# Helix and loop contacts between a minibinder and a PBP domain

## The starting interface

The starting design was a helical minibinder of 64 residues, placed against a PBP domain-containing protein from Myxococcota. All structures and effects on binding described here were estimates from computation, and none was measured.

Target sequence: MKRRAFLLALAFAPAAAADTPSFVVIIHPKNPYVALDRAFLTDVFLKKTTRWPNGDVVKPIDLAATSPVRERFSSEVLKRSVAAVKSYWQQIIFSGRDVPPPELSSEDDVVKYVLAHPTAIGYVGGATKLGDARPVTIKP

Starting binder sequence: MEVLEIILEILRERYRETGNPAYRNYYNYLYYIYRKRKEGEEEVSDETIVDQFLDFLAEVRRQQ

The predicted pose of the binder on its target:
Amino acid sequence: MKRRAFLLALAFAPAAAADTPSFVVIIHPKNPYVALDRAFLTDVFLKKTTRWPNGDVVKPIDLAATSPVRERFSSEVLKRSVAAVKSYWQQIIFSGRDVPPPELSSEDDVVKYVLAHPTAIGYVGGATKLGDARPVTIKP
Amino acid sequence: MEVLEIILEILRERYRETGNPAYRNYYNYLYYIYRKRKEGEEEVSDETIVDQFLDFLAEVRRQQ
Repeated sequence: MKRRAFLLALAFAPAAAADTPSFVVIIHPKNPYVALDRAFLTDVFLKKTTRWPNGDVVKPIDLAATSPVRERFSSEVLKRSVAAVKSYWQQIIFSGRDVPPPELSSEDDVVKYVLAHPTAIGYVGGATKLGDARPVTIKP
Repeated sequence: MEVLEIILEILRERYRETGNPAYRNYYNYLYYIYRKRKEGEEEVSDETIVDQFLDFLAEVRRQQ
């Protein structure tokens, strides 16, 4: 037996950094908006903008606050920690102005939601099976 | 009786007793969550709801 057979477990330790998931933004296959500005995505998920350019009501959907994928999306797209987003929504809820997007606990449920709602937008980990859901290019 | 139904009843009663619109606003938010969970479109845990409710009560106290 090769003494180096378990040295592949050392690659496992660097792969612990690979536990930081990438994400992909997804939309319904009939939704034509396949490239979106980061600023537009921010406005949608904070409900500062509520409509697609064609006037349809946007249905943003979030992953649970404990999701590493949500943490990455919030950091990279919203430029805010999950805690900062929570504080934003606490203020908006307290004043009665709006409610946050619904939260789903699995990425497969996000794909299912997006496929069920032509105007929905969500995000999932880069390894998630998208089925017919369409990835969105994020323009900085 | 579900945790969320208990909290909704507390919020309704506190709004009736105090007239503070923060209780109505939070009731409307949690009622939306309640309906979305029944539709399978919201999966937030009871533990998270309770934690959020306690934070809300602390905020009401701070603003009085």

The binder's second and third helices surrounded target Phe94 with Ala22, Phe56, Glu59, Val60 and Gln63, while Asn25 hydrogen-bonded to that residue's backbone. Binder Tyr26, Tyr29 and Tyr32 covered a hydrophobic patch formed by target Ile93, Val99 and Pro100, and binder Asp55 made a salt bridge with target Lys86. Between the helices, a binder loop carrying Glu41, Glu42 and Glu43 followed target Pro102 to Ser105 and reached Tyr113 and His117.

## The periphery and the glutamate loop

Relative to the starting design, E2S+Y34E strengthened the predicted interaction. Neither position touched the target consistently before or after, so the contacts did not explain the gain. Both substitutions were carried forward into the reference, the best design so far, on which each round was built and against which it was judged.

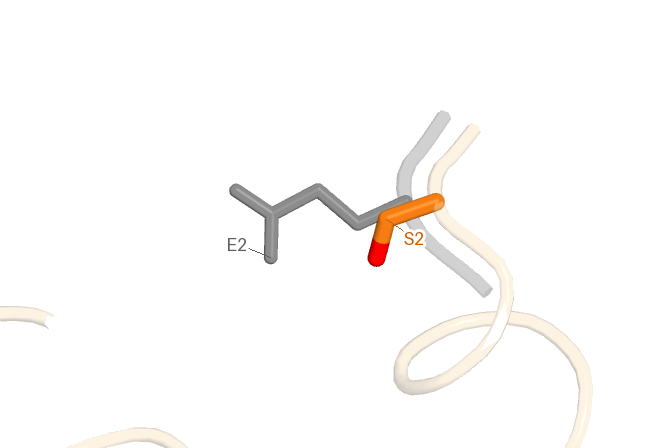
E2S, with the old side chain gray and the new one orange; target residues, blue in close-ups, are too distant to appear here. The close-ups each come from a single predicted structure, whose polar contacts are dashed; the text follows the consensus of the predictions, so the two can differ.

With E42Y+E43Q+E59F, the binder was predicted to hold the target far more loosely. Tyr42 lost the hydrogen bond to the backbone of target Glu103, although Gln43 replaced a like-charge approach to target Asp109 with a hydrogen bond. Phe59 still met target Phe94, and Tyr26 joined it, but Ala22 and Val60 withdrew, possibly because the added ring crowded the site.

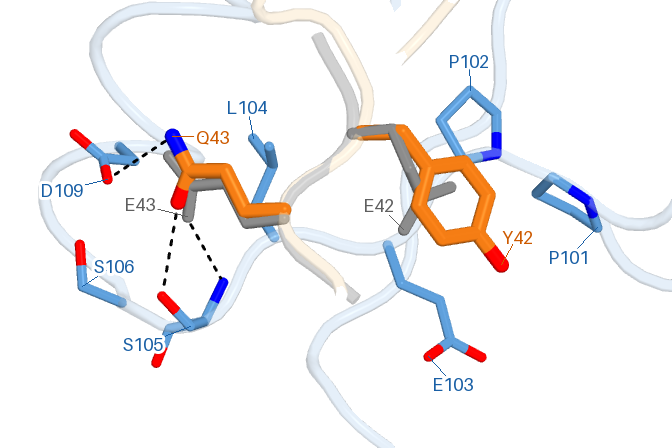
E43Q and E42Y beside target Pro102 to Ser105 and Asp109.

The next round examined Y26G+E43Q, which greatly impaired modelled binding. Gln43 again bonded to target Asp109, but Gly26 gave up the packing on target Ile93, and binder Glu41 left target Tyr113 and His117. Glycine both removes a side chain and tends to destabilize helices, which may have contributed.

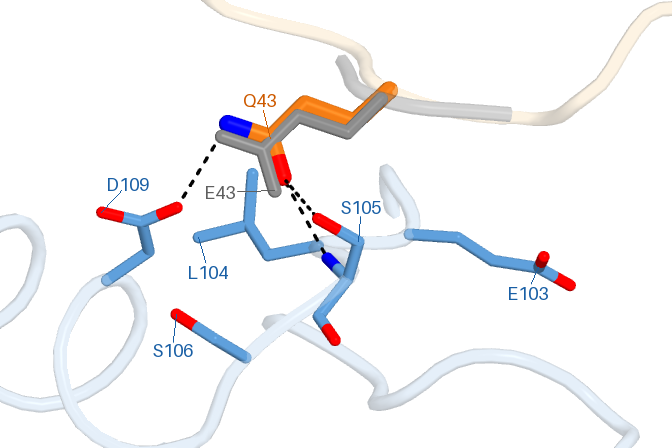
E43Q among target Glu103, Leu104, Ser105 and Asp109.

## The Phe94 site and the loop together

For N25R+E41R+F56W, the computed consequence was much worse binding. The binder could no longer be placed reliably, leaving its new contacts unknown. Larger side chains may not have fitted where Asn25 and Phe56 had met target Phe94, and Arg41 reversed the charge facing target His117.

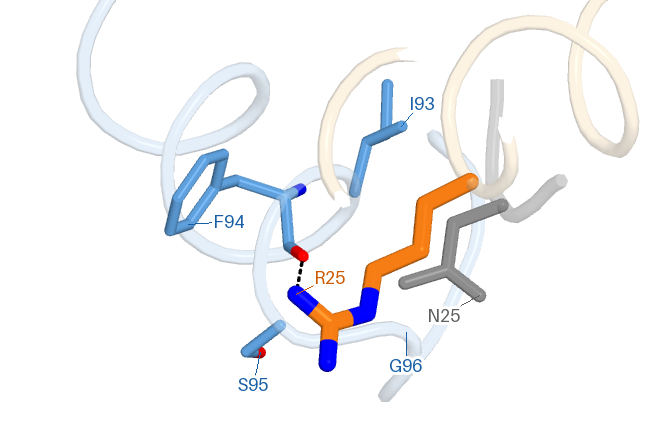
N25R near target Ile93, Phe94, Ser95 and Gly96.

Compared with the reference, E43P+F56L made the predicted interaction far weaker. Pro43 kept the backbone pairing with target Glu103 and touched Pro102, but lost Leu104 and the hydrogen bonds to Ser105, consistent with proline having neither an amide hydrogen nor a polar side chain. Leu56 still reached target Phe94, yet the binder shifted, and Ala22, Tyr32 and Glu41 lost their packing.

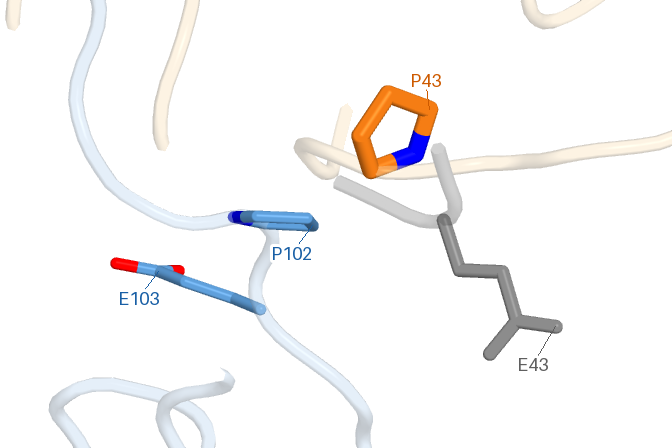
E43P by target Pro102 and Glu103, with the old binder superposed on the new pose.

As for Y32F+E42Y+F56P, much looser binding was expected, and no dependable arrangement emerged. The original residues had met target Val99, Glu103 and Phe94, respectively. Proline plausibly disrupted the third helix as well as removing an aromatic contact, although its effect was not isolated.

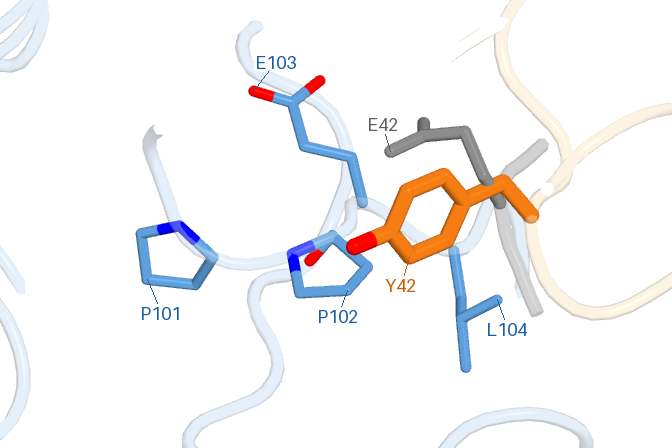
E42Y near target Pro101 to Leu104, with the variant superposed on the earlier pose.

Another round tested Y32E+E42D, which left predicted binding about the same, and the reference was retained. Glu32 lost contact with target Val99, and the salt bridge from binder Asp55 to target Lys86 disappeared, suggesting that neither was essential. The shorter Asp42 preserved the charge, the packing on target Pro102 and the hydrogen bond to the Glu103 backbone.

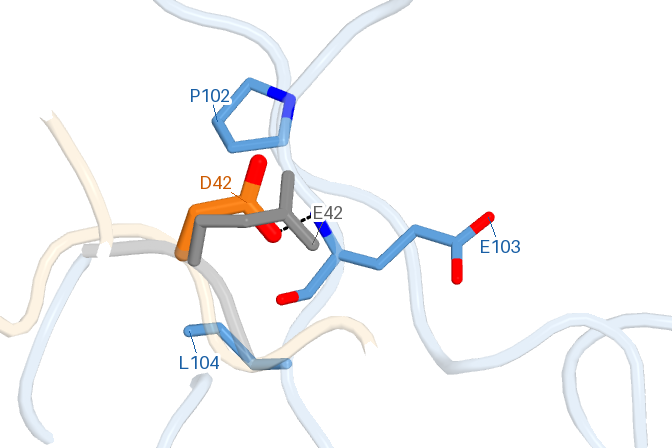
E42D alongside target Pro102, Glu103 and Leu104.

When E41S+E43Y+F56L was introduced, modelled binding worsened sharply. Ser41 no longer reached target Tyr113 or His117, Tyr43 lost target Leu104 and Ser105, and the unchanged Glu42 lost its bond to target Glu103. Leu56 stayed on target Phe94 and binder Asp51 gained a salt bridge with target Lys86, which apparently could not offset the loosened loop.

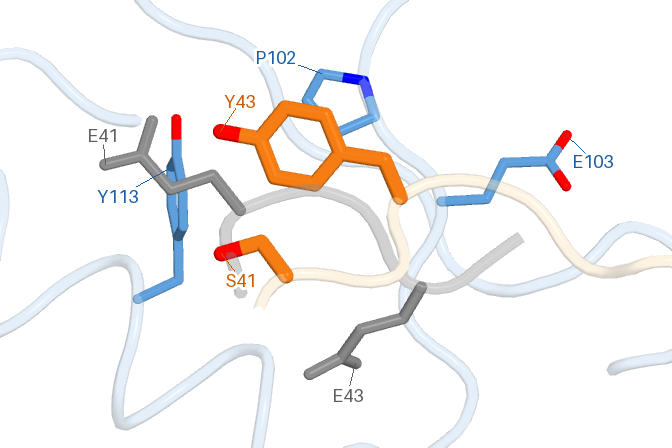
E43Y and E41S with target Pro102, Glu103 and Tyr113, the old binder superposed on the new pose.

Against the reference, Y29F+E41D+F56H greatly weakened the expected interaction. The placement was too uncertain to interpret. Chemically, the substitutions removed a hydroxyl over the target's hydrophobic patch, shortened the reach toward target His117 and gave target Phe94 a more polar partner; any of these could have mattered.

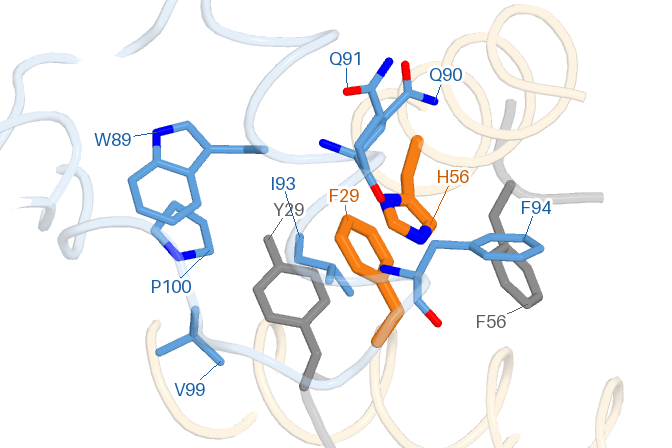
Y29F and F56H near target Ile93, Phe94, Val99 and Pro100, with the variant superposed on the earlier pose.

In the case of E41W+E43I+D55T, predicted binding was far looser, with no well-defined complex. Hydrophobic residues replaced the glutamates that had bonded to target His117 and Ser105, and Thr55 removed the charge facing target Lys86. Since that salt bridge had been lost before without evident cost, the loop changes seemed the likelier cause.

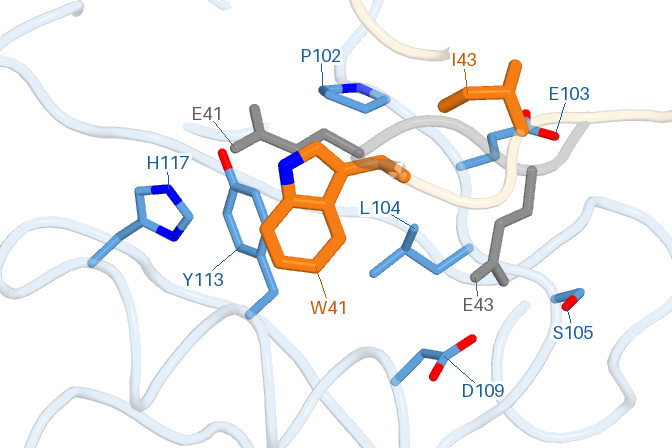
E41W and E43I near target Leu104, Ser105, Tyr113 and His117.

## The helical face around Ile93 and Phe94

The following round brought Y26G+V44T+E59L, which severely impaired computed binding. Thr44, like the valine before it, only grazed target Glu103, and Leu59 kept target Phe94 while adding Gln91. Gly26 again abandoned target Ile93, so both designs carrying it pointed to a role for the tyrosine, without isolating one.

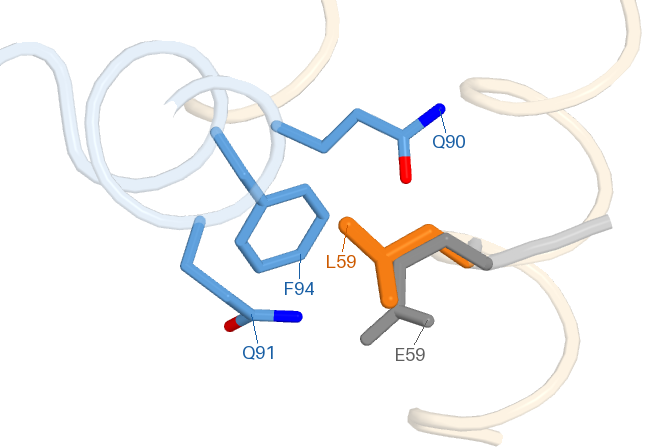
E59L beside target Gln90, Gln91 and Phe94.

The consequence of N25H+E43N+F56I was a steep fall in predicted binding. No trustworthy placement was obtained. Histidine and the shorter asparagine may have failed to reproduce the hydrogen bonds to target Phe94 and Ser105, respectively, while isoleucine removed an aromatic partner of Phe94.

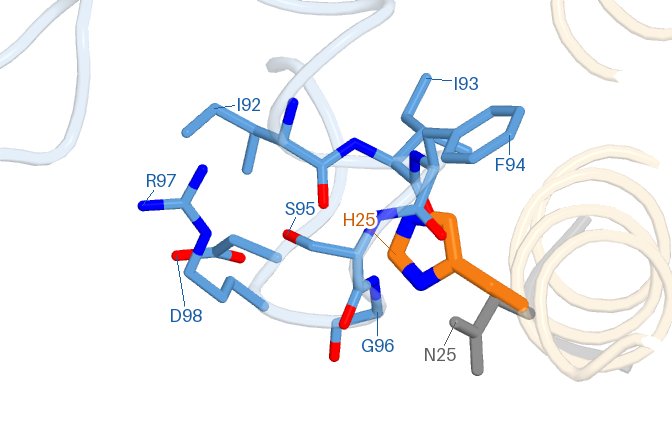
N25H near target Phe94, Ser95 and Gly96, with the variant superposed on the earlier pose.

Relative to the reference, A22L+N25P made the modelled interaction much weaker and left the binder's position unresolved. Proline cannot donate the hydrogen bond that Asn25 had made to the backbone of target Phe94, and may have distorted the second helix. Leucine also added bulk where a small alanine had met the Phe94 ring.

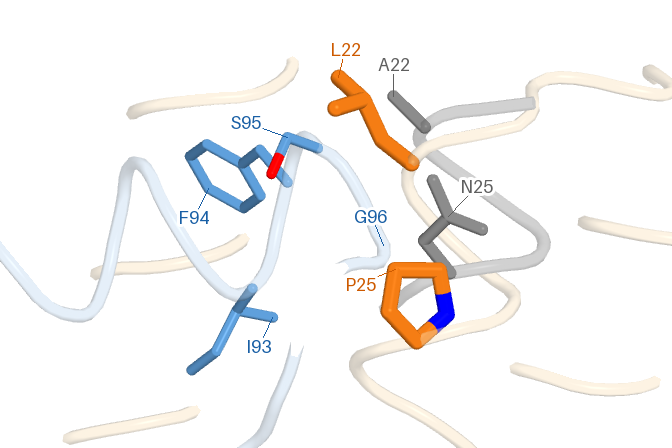
N25P and A22L near target Ile93 to Gly96.

With R35K+V44T+Q63H, the binder was predicted to hold the target more tightly. Position 35 remained without a consistent contact, Thr44 only brushed target Glu103, and His63 lay against target Phe94 as glutamine had. An imidazole may suit that aromatic neighbour better, but the gain could not be assigned to one substitution. All three were carried forward into the new reference.

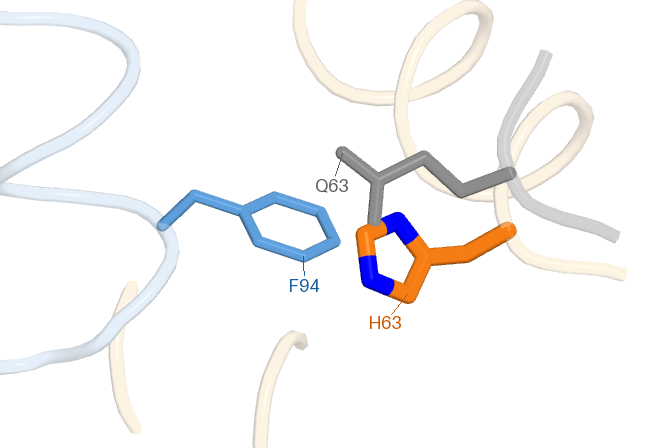
Q63H against target Phe94.

## Acidic contacts and their hydrophobic neighbours

The subsequent round examined E43Q+D55P+E59D, which greatly impaired expected binding. Gln43 kept its loop contacts and bonded to target Asp109, whereas Pro55 lost target Lys86 and Asp59 scarcely reached target Phe94. A disturbed third helix was a plausible cause, though Gln43 could not be cleared, since every design containing it had fared poorly.

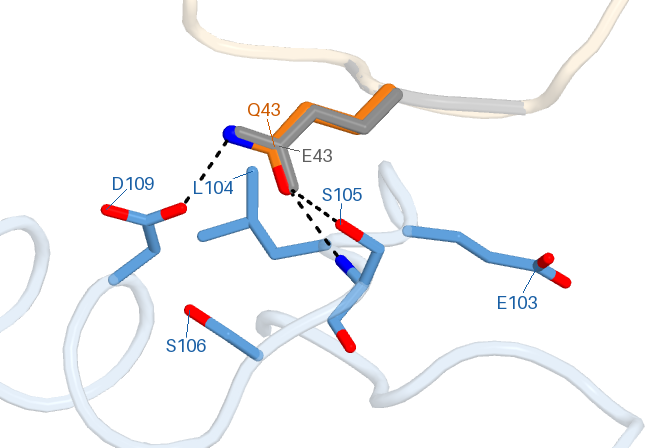
E43Q facing target Glu103 to Ser106 and Asp109.

For A22G+Y29L+E42D, the predicted result was much worse binding. Gly22 nearly lost target Phe94, while Leu29 still touched target Ile93, Val99 and Pro100. Asp42 kept its bond to target Glu103 and had been tolerated earlier, so the missing alanine methyl or tyrosine ring was more probably responsible.

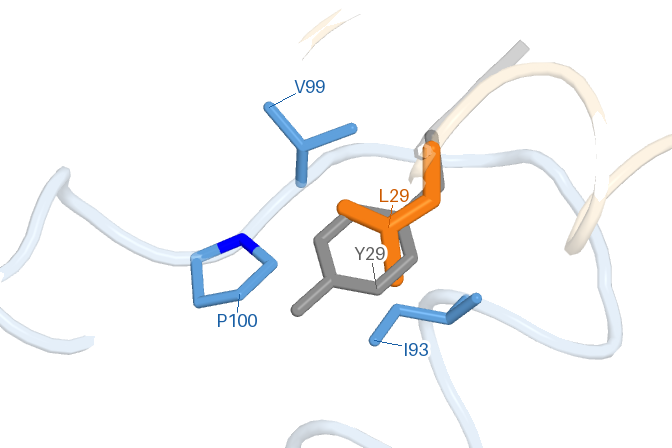
Y29L over target Ile93, Val99 and Pro100.

Compared with the reference, E41L+E59R made the computed interaction far weaker. Leu41 still rested on target Tyr113 but could not hydrogen-bond to His117, and binder Glu42 came near the like charge of target Glu103. Arg59 maintained contact with target Phe94, suggesting that the cost lay in polar interactions more than in packing.

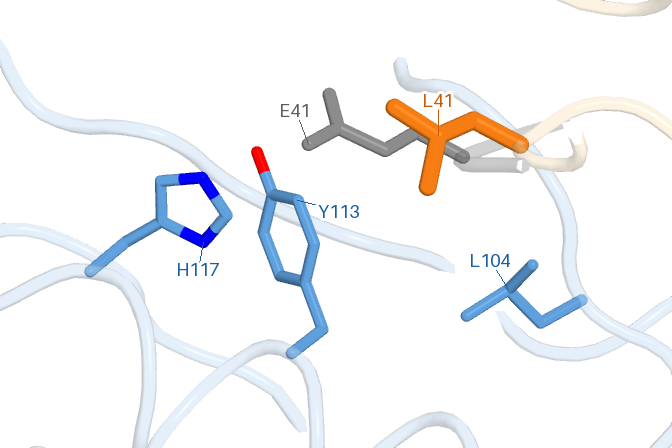
E41L beside target Leu104, Tyr113 and His117.

As for N25H+E42T+F56Q, binding was predicted to be far looser, and the complex was too uncertain for contacts to be assigned. The substitutions replaced residues bonded to the target backbone at Phe94 and Glu103 and made position 56 polar, perhaps weakening the helical and loop sites together.

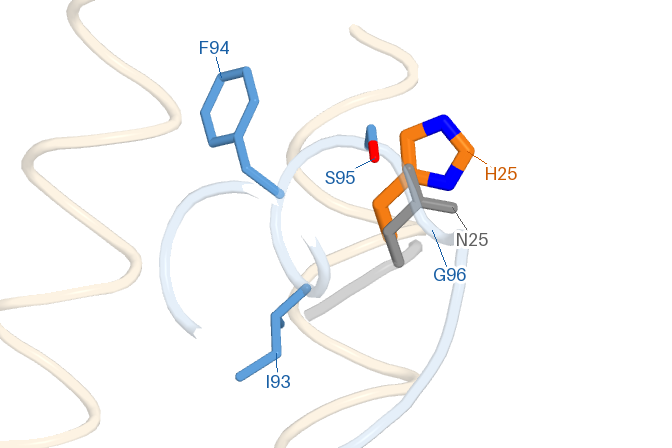
N25H by target Ile93 to Gly96, with the variant superposed on the earlier pose.

## The interface as a whole

The best design combined E2S+Y34E+R35K+V44T+Q63H. It was predicted to bind better than the starting design, through a confidently modelled and largely unchanged interface.

Final binder sequence: MSVLEIILEILRERYRETGNPAYRNYYNYLYYIEKKRKEGEEETSDETIVDQFLDFLAEVRRHQ

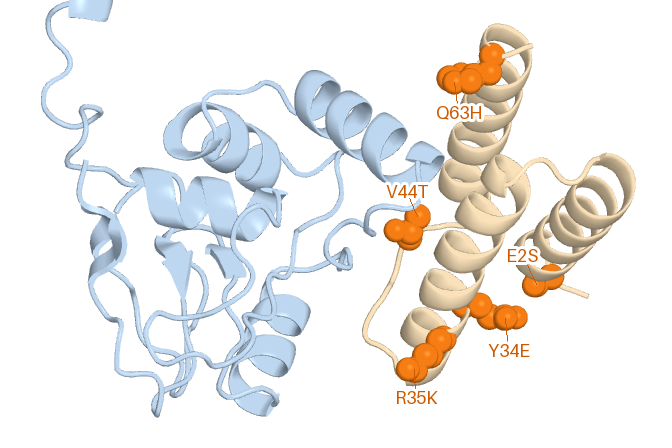
The final complex, with the target pale blue, the binder pale orange and side chains that differ from the start as orange spheres.

Because substitutions always came in groups, preferences at single positions remained inferences. The predictions favored enclosing target Phe94 with a small Ala22, an aromatic Phe56, a long Glu59 and possibly His63, with Asn25 bonding to its backbone. Over target Ile93, Val99 and Pro100, they favored keeping the rings of Tyr26 and Tyr29. In the binder loop, they favored Glu41 reaching target His117, an acidic residue at 42 bonding to the backbone of target Glu103, and Glu43 engaging target Ser105 despite the nearby Asp109. Binder Tyr32 and the Asp55 salt bridge appeared more dispensable.

The predictions disfavored designs that put glycine or proline in the contacting helices, placed bulky or hydrophobic residues at positions 41 to 43, or replaced Asn25 or Phe56. Predicted gains came from changes at the rim of the interface or outside it, with the central side chains left in place.